# Tuning an antibody Fv against cingulin

The target was cingulin from Streptococcus iniae, possibly a single domain of it, and the binder was an antibody Fv. All structures and binding effects here are model predictions, and experiments might show something different.

Target sequence: MGKLEDIYKTLKQKEDALETLENRFHARERERSDSYAELDHRRSQLELAIQDIYASANHFLHQEESINEESYSSLNRLVEMFQVELDEEYEREFRTLSLQEDDERQEYLKAHNRLEMSIEDLYRQKQELE

Starting design: VH: QVQLQESGPGLVAPSQSLSITCTVSGFDLSPTYVNWVRQPPGKGLEWLGMIEVLDITSYNSALKSRLSISKDNSKSQVFLKMNSLHTDDTARYYCARDLFFAMGYWGQGTTVTVSS VL: DIVLTQSPASLSASVGETVTITCRASGNIYKRLAWYQQKQGKSPQLLVYYATNLADGVPSRFSGSGSGTQYSLKINSLQPDDFGSYYCQHGIGDSWTFGGGTKLEIK

Predicted structure:
Amino acid sequence: MGKLEDIYKTLKQKEDALETLENRFHARERERSDSYAELDHRRSQLELAIQDIYASANHFLHQEESINEESYSSLNRLVEMFQVELDEEYEREFRTLSLQEDDERQEYLKAHNRLEMSIEDLYRQKQELE
Amino acid sequence: QVQLQESGPGLVAPSQSLSITCTVSGFDLSPTYVNWVRQPPGKGLEWLGMIEVLDITSYNSALKSRLSISKDNSKSQVFLKMNSLHTDDTARYYCARDLFFAMGYWGQGTTVTVSS
Amino acid sequence: DIVLTQSPASLSASVGETVTITCRASGNIYKRLAWYQQKQGKSPQLLVYYATNLADGVPSRFSGSGSGTQYSLKINSLQPDDFGSYYCQHGIGDSWTFGGGTKLEIK
Repeated sequence: MGKLEDIYKTLKQKEDALETLENRFHARERERSDSYAELDHRRSQLELAIQDIYASANHFLHQEESINEESYSSLNRLVEMFQVELDEEYEREFRTLSLQEDDERQEYLKAHNRLEMSIEDLYRQKQELE
Repeated sequence: QVQLQESGPGLVAPSQSLSITCTVSGFDLSPTYVNWVRQPPGKGLEWLGMIEVLDITSYNSALKSRLSISKDNSKSQVFLKMNSLHTDDTARYYCARDLFFAMGYWGQGTTVTVSS
Repeated sequence: DIVLTQSPASLSASVGETVTITCRASGNIYKRLAWYQQKQGKSPQLLVYYATNLADGVPSRFSGSGSGTQYSLKINSLQPDDFGSYYCQHGIGDSWTFGGGTKLEIK
């Protein structure tokens, strides 16, 4: 009687915990989606800044009487350097988010499976006492 | 590097309460399960209880009325409390991190003596 | 309330021998069984979990087997470092227990 009552209480706790675990994981999925969107937004803003630099420098070169191929080549190399730095920063941040996402998903799956197995074990114990 | 360290009172009088702290490092406590185990001098191992994710607790059925396990994730600490001590509660007390229905990483343990 | 009966309670064997320690459960524990080694004055160390899975860093001369209510730990080619106490433990339900232990003495 007392043992069976304890099993019912524990089952309720673990079943409620499964639901909580699922809800927290889905909330984190939404937060991660927002983080990826913020990263993409920052990349877009920096790309626009690079284009503004290019446009300003190109306009200045066009105003000079001695425009030559070397001046435009130097501008193109500079813009390429900025783009490479942007791409490297983007890839580093994206990798950080992706690794965190993978870690959180694996942690969730492990906790969920462990909890499901515990619930299954308790149902077996319950049936043995009934 | 996964580490667990128990800290307890050493000597406690009968009928009083025992409090032991397990401080963990090298892993995040929040998603993990931690067990408490004791070993009386010259005797075998006795499982005391476990705290799971979301603070669900399970206890040795013979000791359940006297035990309480809790944790503080922000401090990386797990706590064991045992009430109404007897001299038979003299033992080395361990905390251990769960590994799939088993205890994969153990602390060094702390000795608690219950004596007048 | 699952009771684990470990046998033998003590065992004496020579280096190079193969020994088997058994753990019998009073009910089905569905392979939720672990084996631990404890050397004098030290904390227990996990050897096997889920009846057959060898823990990281444990030599392959250790192996676990069994299902249902009958489980065994086998140690091939005993080494001097293998002496100490061995415990089984079940992890079924909401109250876990250890076996009584086996003291292994190496000659």

Numbering runs sequentially along each chain, without an antibody scheme. Binder residues are marked VH or VL, and unmarked residues belong to the target.

The starting Fv sat across a helical, highly charged surface. In CDR-H2, VH Leu54 and VH Ile56 covered the stretch from Gln13 to Thr20, while VH Glu52 formed a salt bridge with Lys14. VH Tyr33 and CDR-H3 gathered around Arg114 and Met117. Further along, VL Arg32 paired with Asp121 and VL Tyr30 lay against Arg124.

## 1. VH 54, 99 and 101, with VL 92

The first mutant changed VH leucine 54 to isoleucine, VH leucine 99 to glutamate, VH phenylalanine 101 to asparagine and VL isoleucine 92 to tyrosine. VH Leu54 had touched Ala17 and Thr20, VH Phe101 Arg114 and Met117, and VL Ile92 Asp121. VH Leu99 had no lasting partner.

Predicted affinity rose, making this the best design so far. The pose shifted, with VH Ile54 keeping Ala17 and VH Asn101 keeping Arg114. VH Glu99 bridged to Lys110 despite the nearby Glu107, and VL Tyr92 added contact with Arg124 and a hydrogen bond to Glu128. These polar pairings may have helped, but no mutation was tested alone.

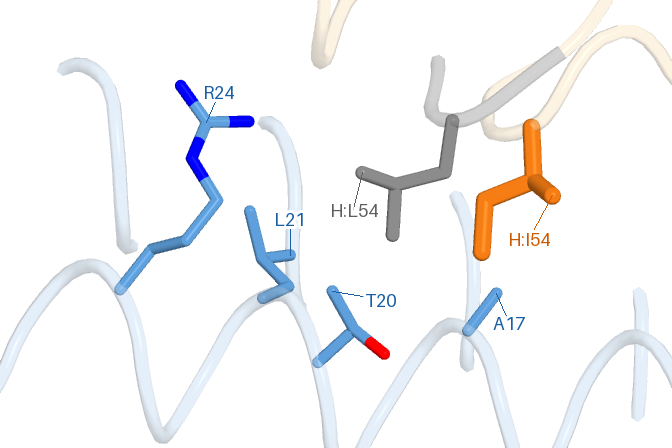
VH leucine 54 (gray) to isoleucine (orange), with target Ala17, Thr20, Leu21 and Arg24 in blue. Only one of the repeated predictions is pictured each time, with dashes for its possible hydrogen bonds; the description keeps to bonds found in a majority of the models.

## 2. VH 31, 97 and 100, with VL 94

This mutant combined VH proline 31 to glutamine, VH arginine 97 to lysine, VH phenylalanine 100 to methionine and VL aspartate 94 to asparagine. VH Arg97 had bridged to Glu107. The others made only glancing contacts: VH Pro31 with Leu21, Arg24 and Ala111, VH Phe100 with Lys110 and Arg114, and VL Asp94 with Gln125.

Predicted affinity fell. VH Lys97 kept the salt bridge, but the other new side chains only grazed the target. VL Gly93 lost its backbone hydrogen bond to Asp121 and VL Tyr92 left Arg124, so a loosened CDR-L3 may have contributed.

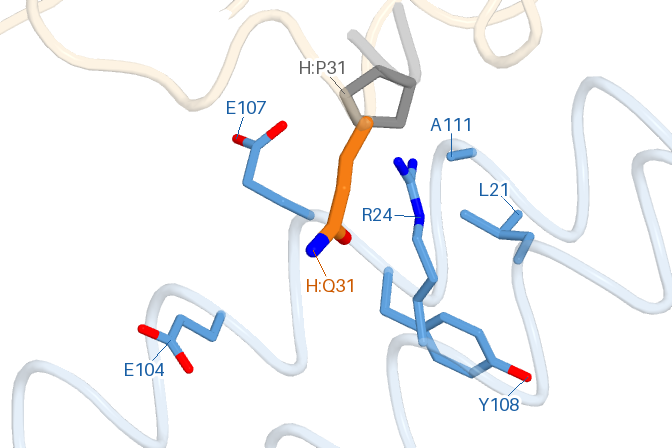
VH proline 31 to glutamine, near Leu21, Arg24, Glu107 and Tyr108.

## 3. VL 91

VL glycine 91, which brushed Asp121, was changed to serine.

The result was a drop in predicted affinity. Serine gained no firm contact, while the VL Gly93 hydrogen bond and the VH Arg97 salt bridge disappeared. The loop may need glycine's backbone freedom here.

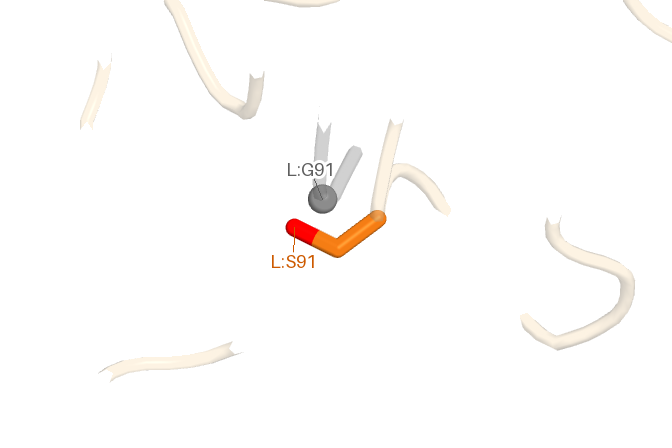
VL glycine 91 to serine, with no target residue near enough to draw.

## 4. VH 33 and 97, with VL 30 and 96

The mutations were VH tyrosine 33 to aspartate, VH arginine 97 to tyrosine, VL tyrosine 30 to aspartate and VL tryptophan 96 to tyrosine. VH Tyr33 and VL Trp96 had rested against Arg114, VL Tyr30 against Arg124, and VH Arg97 had paired with Glu107.

Predicted affinity fell sharply, and the Fv could not be placed reliably. Stripping or shrinking several rings that met target arginines may have been too much, though no new contacts could be read.

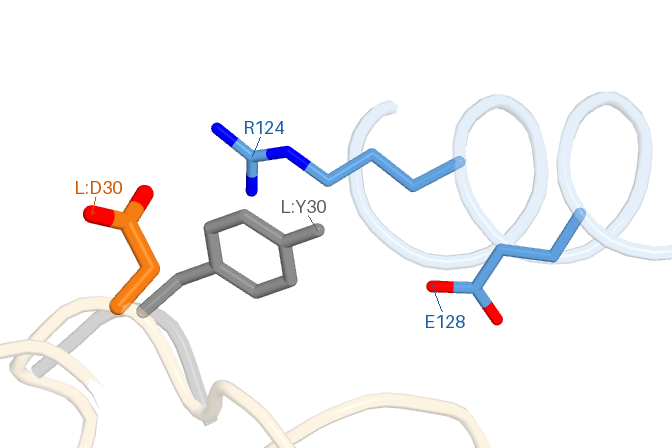
VL tyrosine 30 to aspartate, overlaid on the earlier pose beside Arg124 and Glu128.

## 5. VL 30

VL tyrosine 30, lying along Arg124, was changed to isoleucine.

This lowered predicted affinity, although isoleucine still reached Arg124. An aromatic ring can stack with arginine's flat, charged end, which a branched aliphatic side chain probably could not match.

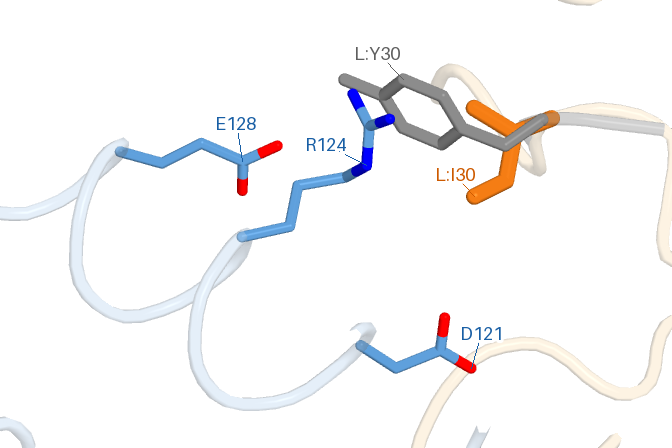
VL tyrosine 30 to isoleucine, near Asp121, Arg124 and Glu128.

## 6. VH 33

VH tyrosine 33, a neighbor of Arg114, was changed to leucine.

Predicted affinity held about level, and the tyrosine was retained. Leucine still lay against Arg114, which gained a salt bridge from VH Glu52 but lost contact with VH Asn101. Nonpolar bulk seemed to suffice here.

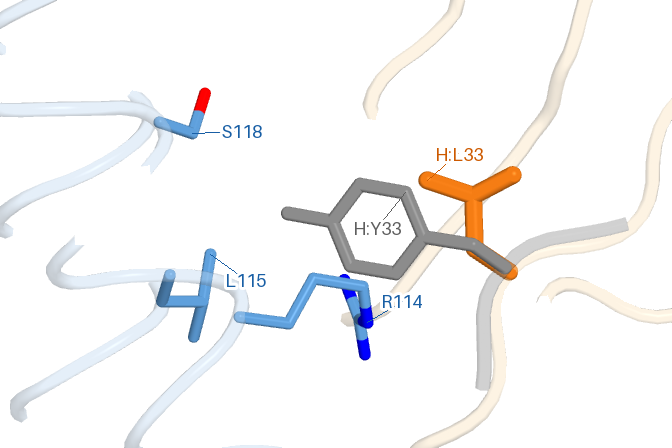
VH tyrosine 33 to leucine, beside Arg114, Leu115 and Ser118.

## 7. VH 33

The same residue against Arg114 was changed again, this time VH tyrosine 33 to asparagine.

Down went predicted affinity. Asparagine only skimmed Arg114, and new polar links to that arginine from VH Glu52 and VH Asn101 did not compensate. The comparison with leucine suggested that this position needed a greasy surface against the arginine.

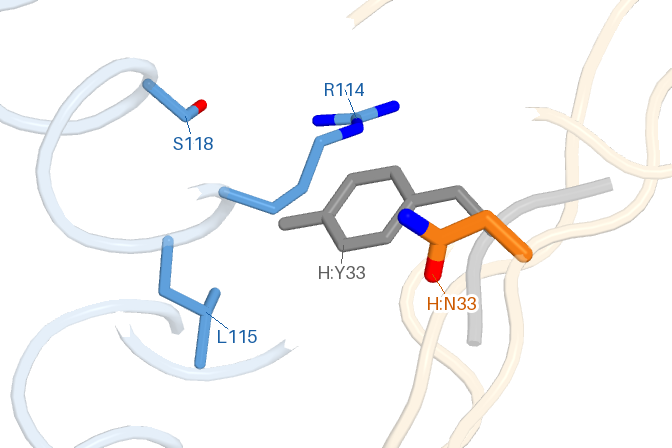
VH tyrosine 33 to asparagine, beside Arg114, Leu115 and Ser118.

## 8. VH 53

VH valine 53, in contact with Leu115, was changed to proline.

Predicted affinity rose, and this mutant became the best design so far. Proline had no consistent target partner, so contacts did not explain the gain. Its ring may have steadied CDR-H2 in a useful shape.

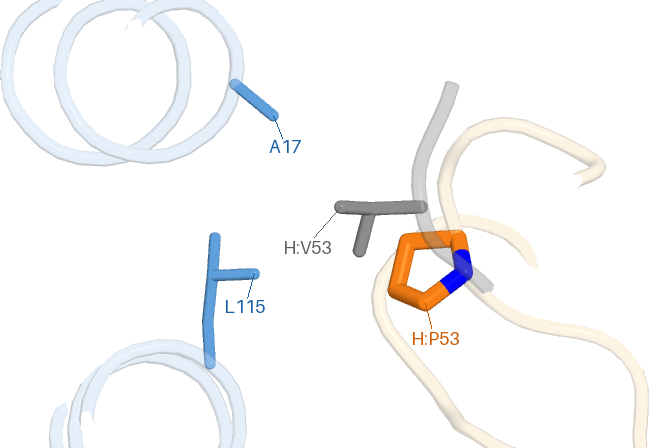
VH valine 53 to proline, near Ala17 and Leu115.

## 9. VL 30

VL tyrosine 30, still against Arg124, was changed to glutamine.

A fall in predicted affinity followed, even though glutamine kept the contact. Neither a polar nor an aliphatic substitute had matched tyrosine, which strengthened the case for a ring.

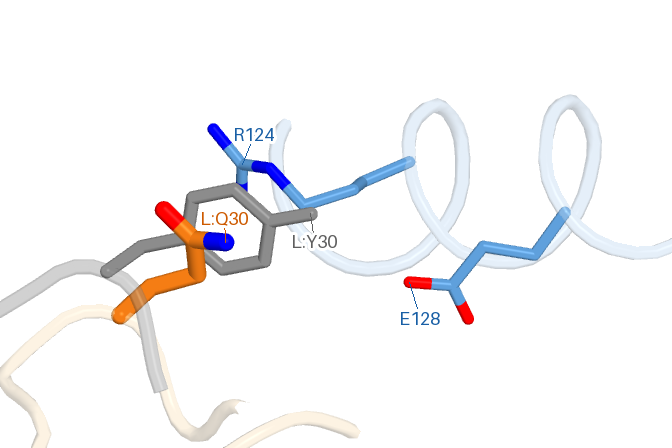
VL tyrosine 30 to glutamine, near Arg124 and Glu128.

## 10. VH 30

VH serine 30, in light contact with Arg24, was changed to alanine.

Predicted affinity hardly moved, so serine stayed. Alanine made no lasting contact, suggesting that the hydroxyl contributed little at this stage.

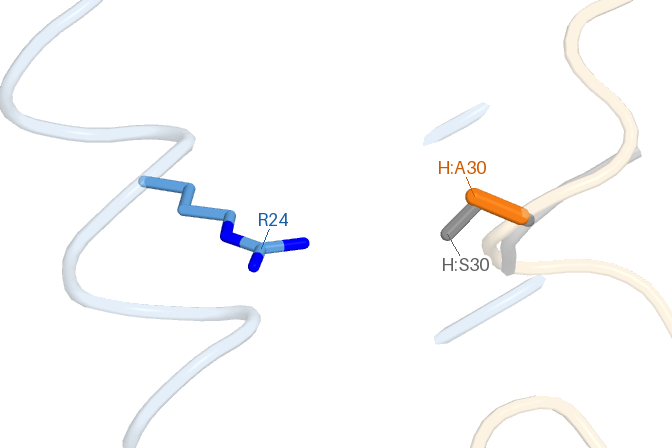
VH serine 30 to alanine, near Arg24.

## 11. VH 31

VH proline 31, which just reached Leu21 and Ala111, was changed to phenylalanine.

With a rise in predicted affinity, this became the best design so far. The ring settled among Leu21, Phe25 and Tyr108, also meeting Arg24, Arg28, Glu104 and Glu107. Nearby, VH Asp28 gained a salt bridge to Arg28 and the VH Ser30 backbone bonded to Arg24. Phenylalanine probably filled a hydrophobic patch that proline, and glutamine in mutant 2, had only grazed.

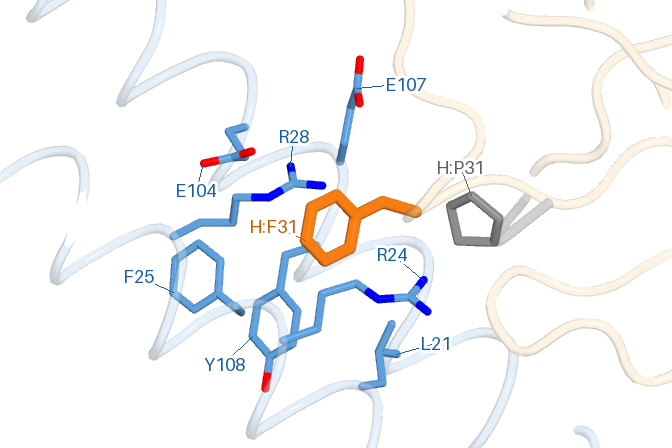
VH proline 31 to phenylalanine, among Leu21, Arg24, Phe25, Arg28 and Tyr108.

## 12. VH 52, 54 and 56, with VL 50

This mutant carried VH glutamate 52 to tryptophan, VH isoleucine 54 to tryptophan, VH isoleucine 56 to leucine and VL tyrosine 50 to valine. VH Glu52 had bridged to Lys14, VH Ile54 had covered Ala17, Thr20 and Leu21, VH Ile56 Gln13 and Lys14, and VL Tyr50 Met117.

Predicted affinity plunged, and no trustworthy binding position emerged. The tryptophans may have crowded the helix, and the VH Glu52 charge was gone, but the causes could not be separated.

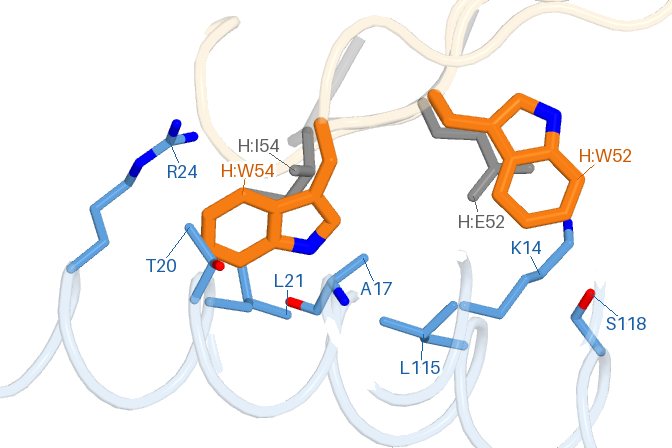
VH isoleucine 54 and glutamate 52 to tryptophan, overlaid on the earlier pose near Lys14, Ala17, Thr20 and Leu21.

## 13. VL 93

VL glycine 93, whose backbone bonded to Asp121, was changed to alanine.

Predicted affinity was essentially unchanged, and glycine was kept. The bond survived, as it needed no side chain, although VL Tyr92 slipped away from Arg124 and Gln125.

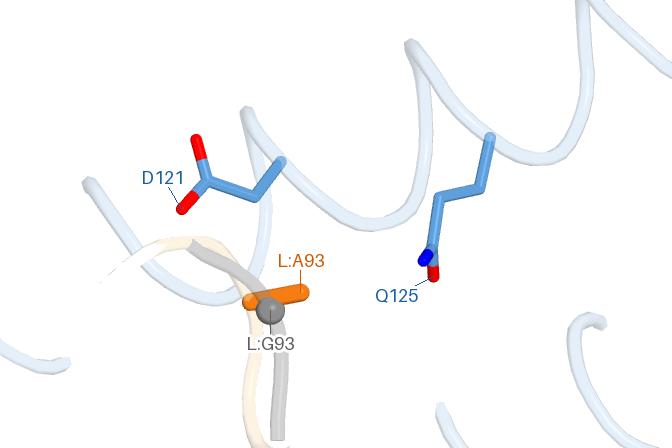
VL glycine 93 to alanine, near Asp121 and Gln125.

## 14. VH 28

VH aspartate 28 was changed to lysine. It had bridged to Arg28 and bonded through its backbone to Glu107, while sitting near the like charges of Glu104 and Glu107.

The reversal left predicted affinity about the same and was not adopted. Lysine lost the bridge and faced the positive Arg28. Among such mixed charges, either sign probably brought both attraction and repulsion.

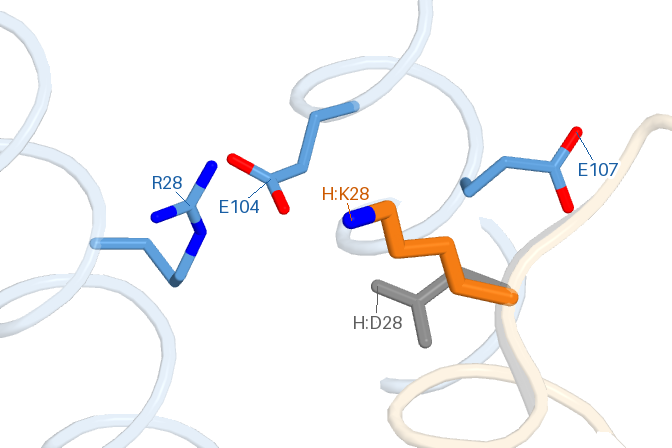
VH aspartate 28 to lysine, near Arg28, Glu104 and Glu107.

## 15. VH 33, 54 and 99, with VL 92

The mutations were VH tyrosine 33 to aspartate, VH isoleucine 54 to glutamate, VH glutamate 99 to aspartate and VL tyrosine 92 to isoleucine. VH Tyr33 had touched Ala111 and Arg114 and bonded to the Leu115 backbone. VH Ile54 had covered Ala17, Thr20 and Leu21, VH Glu99 had paired with Lys110, and VL Tyr92 had spanned Asp121, Arg124 and Gln125.

Predicted affinity fell steeply. VH Asp33 bridged to Arg114 and VH Glu54 to Arg24, but the shorter VH Asp99 lost the Lys110 bridge and VL Ile92 kept only Asp121. Charges are costly to take out of water, and the new bridges likely could not repay that cost and the lost packing.

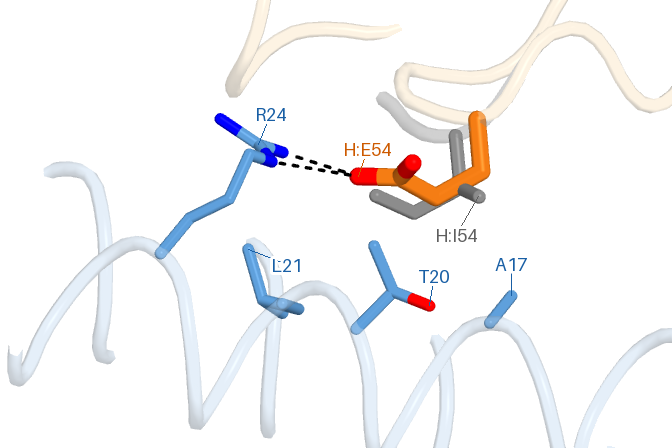
VH isoleucine 54 to glutamate, near Ala17, Thr20, Leu21 and Arg24.

## 16. VH 27, 28, 50 and 98

Here VH phenylalanine 27 went to tyrosine, VH aspartate 28 to glutamate, VH methionine 50 to leucine and VH aspartate 98 to tyrosine. VH Phe27 had brushed Glu107 and VH Met50 Arg114, while VH Asp28 and VH Asp98 had bridged to Arg28 and Arg114, respectively.

Predicted affinity declined. VH Tyr27 met Glu107 and VH Tyr98 met Arg114, but VH Leu50 had no partner and both bridges vanished. Since mutant 14 had tolerated losing the Arg28 bridge, the Arg114 bridge was the likelier cost, though it was not isolated.

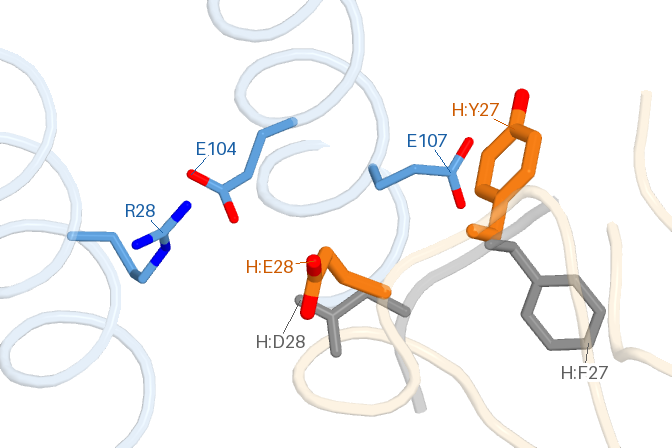
VH aspartate 28 to glutamate and phenylalanine 27 to tyrosine, near Arg28, Glu104 and Glu107.

## The final design and what the target favored

Mutant 11 was the best overall, with a confidently modelled interface and predicted affinity far above the start. It carried VH Phe31, VH Pro53, VH Ile54, VH Glu99, VH Asn101 and VL Tyr92.

Final design: VH: QVQLQESGPGLVAPSQSLSITCTVSGFDLSFTYVNWVRQPPGKGLEWLGMIEPIDITSYNSALKSRLSISKDNSKSQVFLKMNSLHTDDTARYYCARDEFNAMGYWGQGTTVTVSS VL: DIVLTQSPASLSASVGETVTITCRASGNIYKRLAWYQQKQGKSPQLLVYYATNLADGVPSRFSGSGSGTQYSLKINSLQPDDFGSYYCQHGYGDSWTFGGGTKLEIK

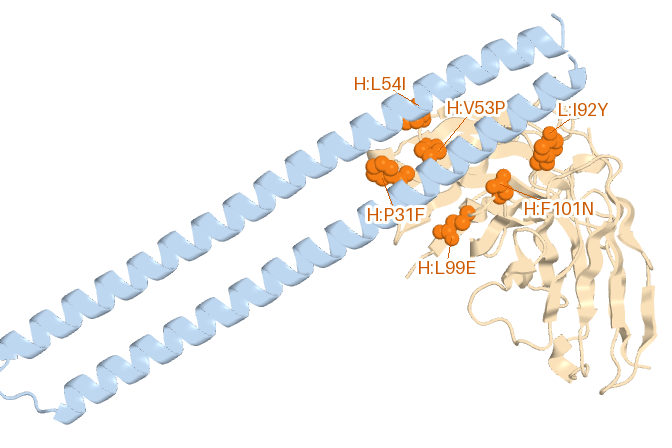
The final complex, with the target pale blue, the binder pale orange and the changed side chains as orange spheres.

The predictions favored an aromatic ring at VH 31 for the Leu21, Phe25 and Tyr108 patch, tyrosine at VL 30 against Arg124, and tyrosine or leucine at VH 33 against Arg114. They also favored proline at VH 53 and glycine at VL 91, probably for loop shape.

Less directly, they supported compact hydrophobic residues at VH 54 and 56, tyrosine at VL 92, and acids at VH 52, 98 and 99 facing Lys14, Arg114 and Lys110. VH 28, VH 30 and VL 93 tolerated the single substitutions tried.

They argued against small polar residues at VH 33 and giving up the ring at VL 30. More tentatively, they discouraged bulky additions to CDR-H2 and trading close packing for extra salt bridges, however charged this target looked.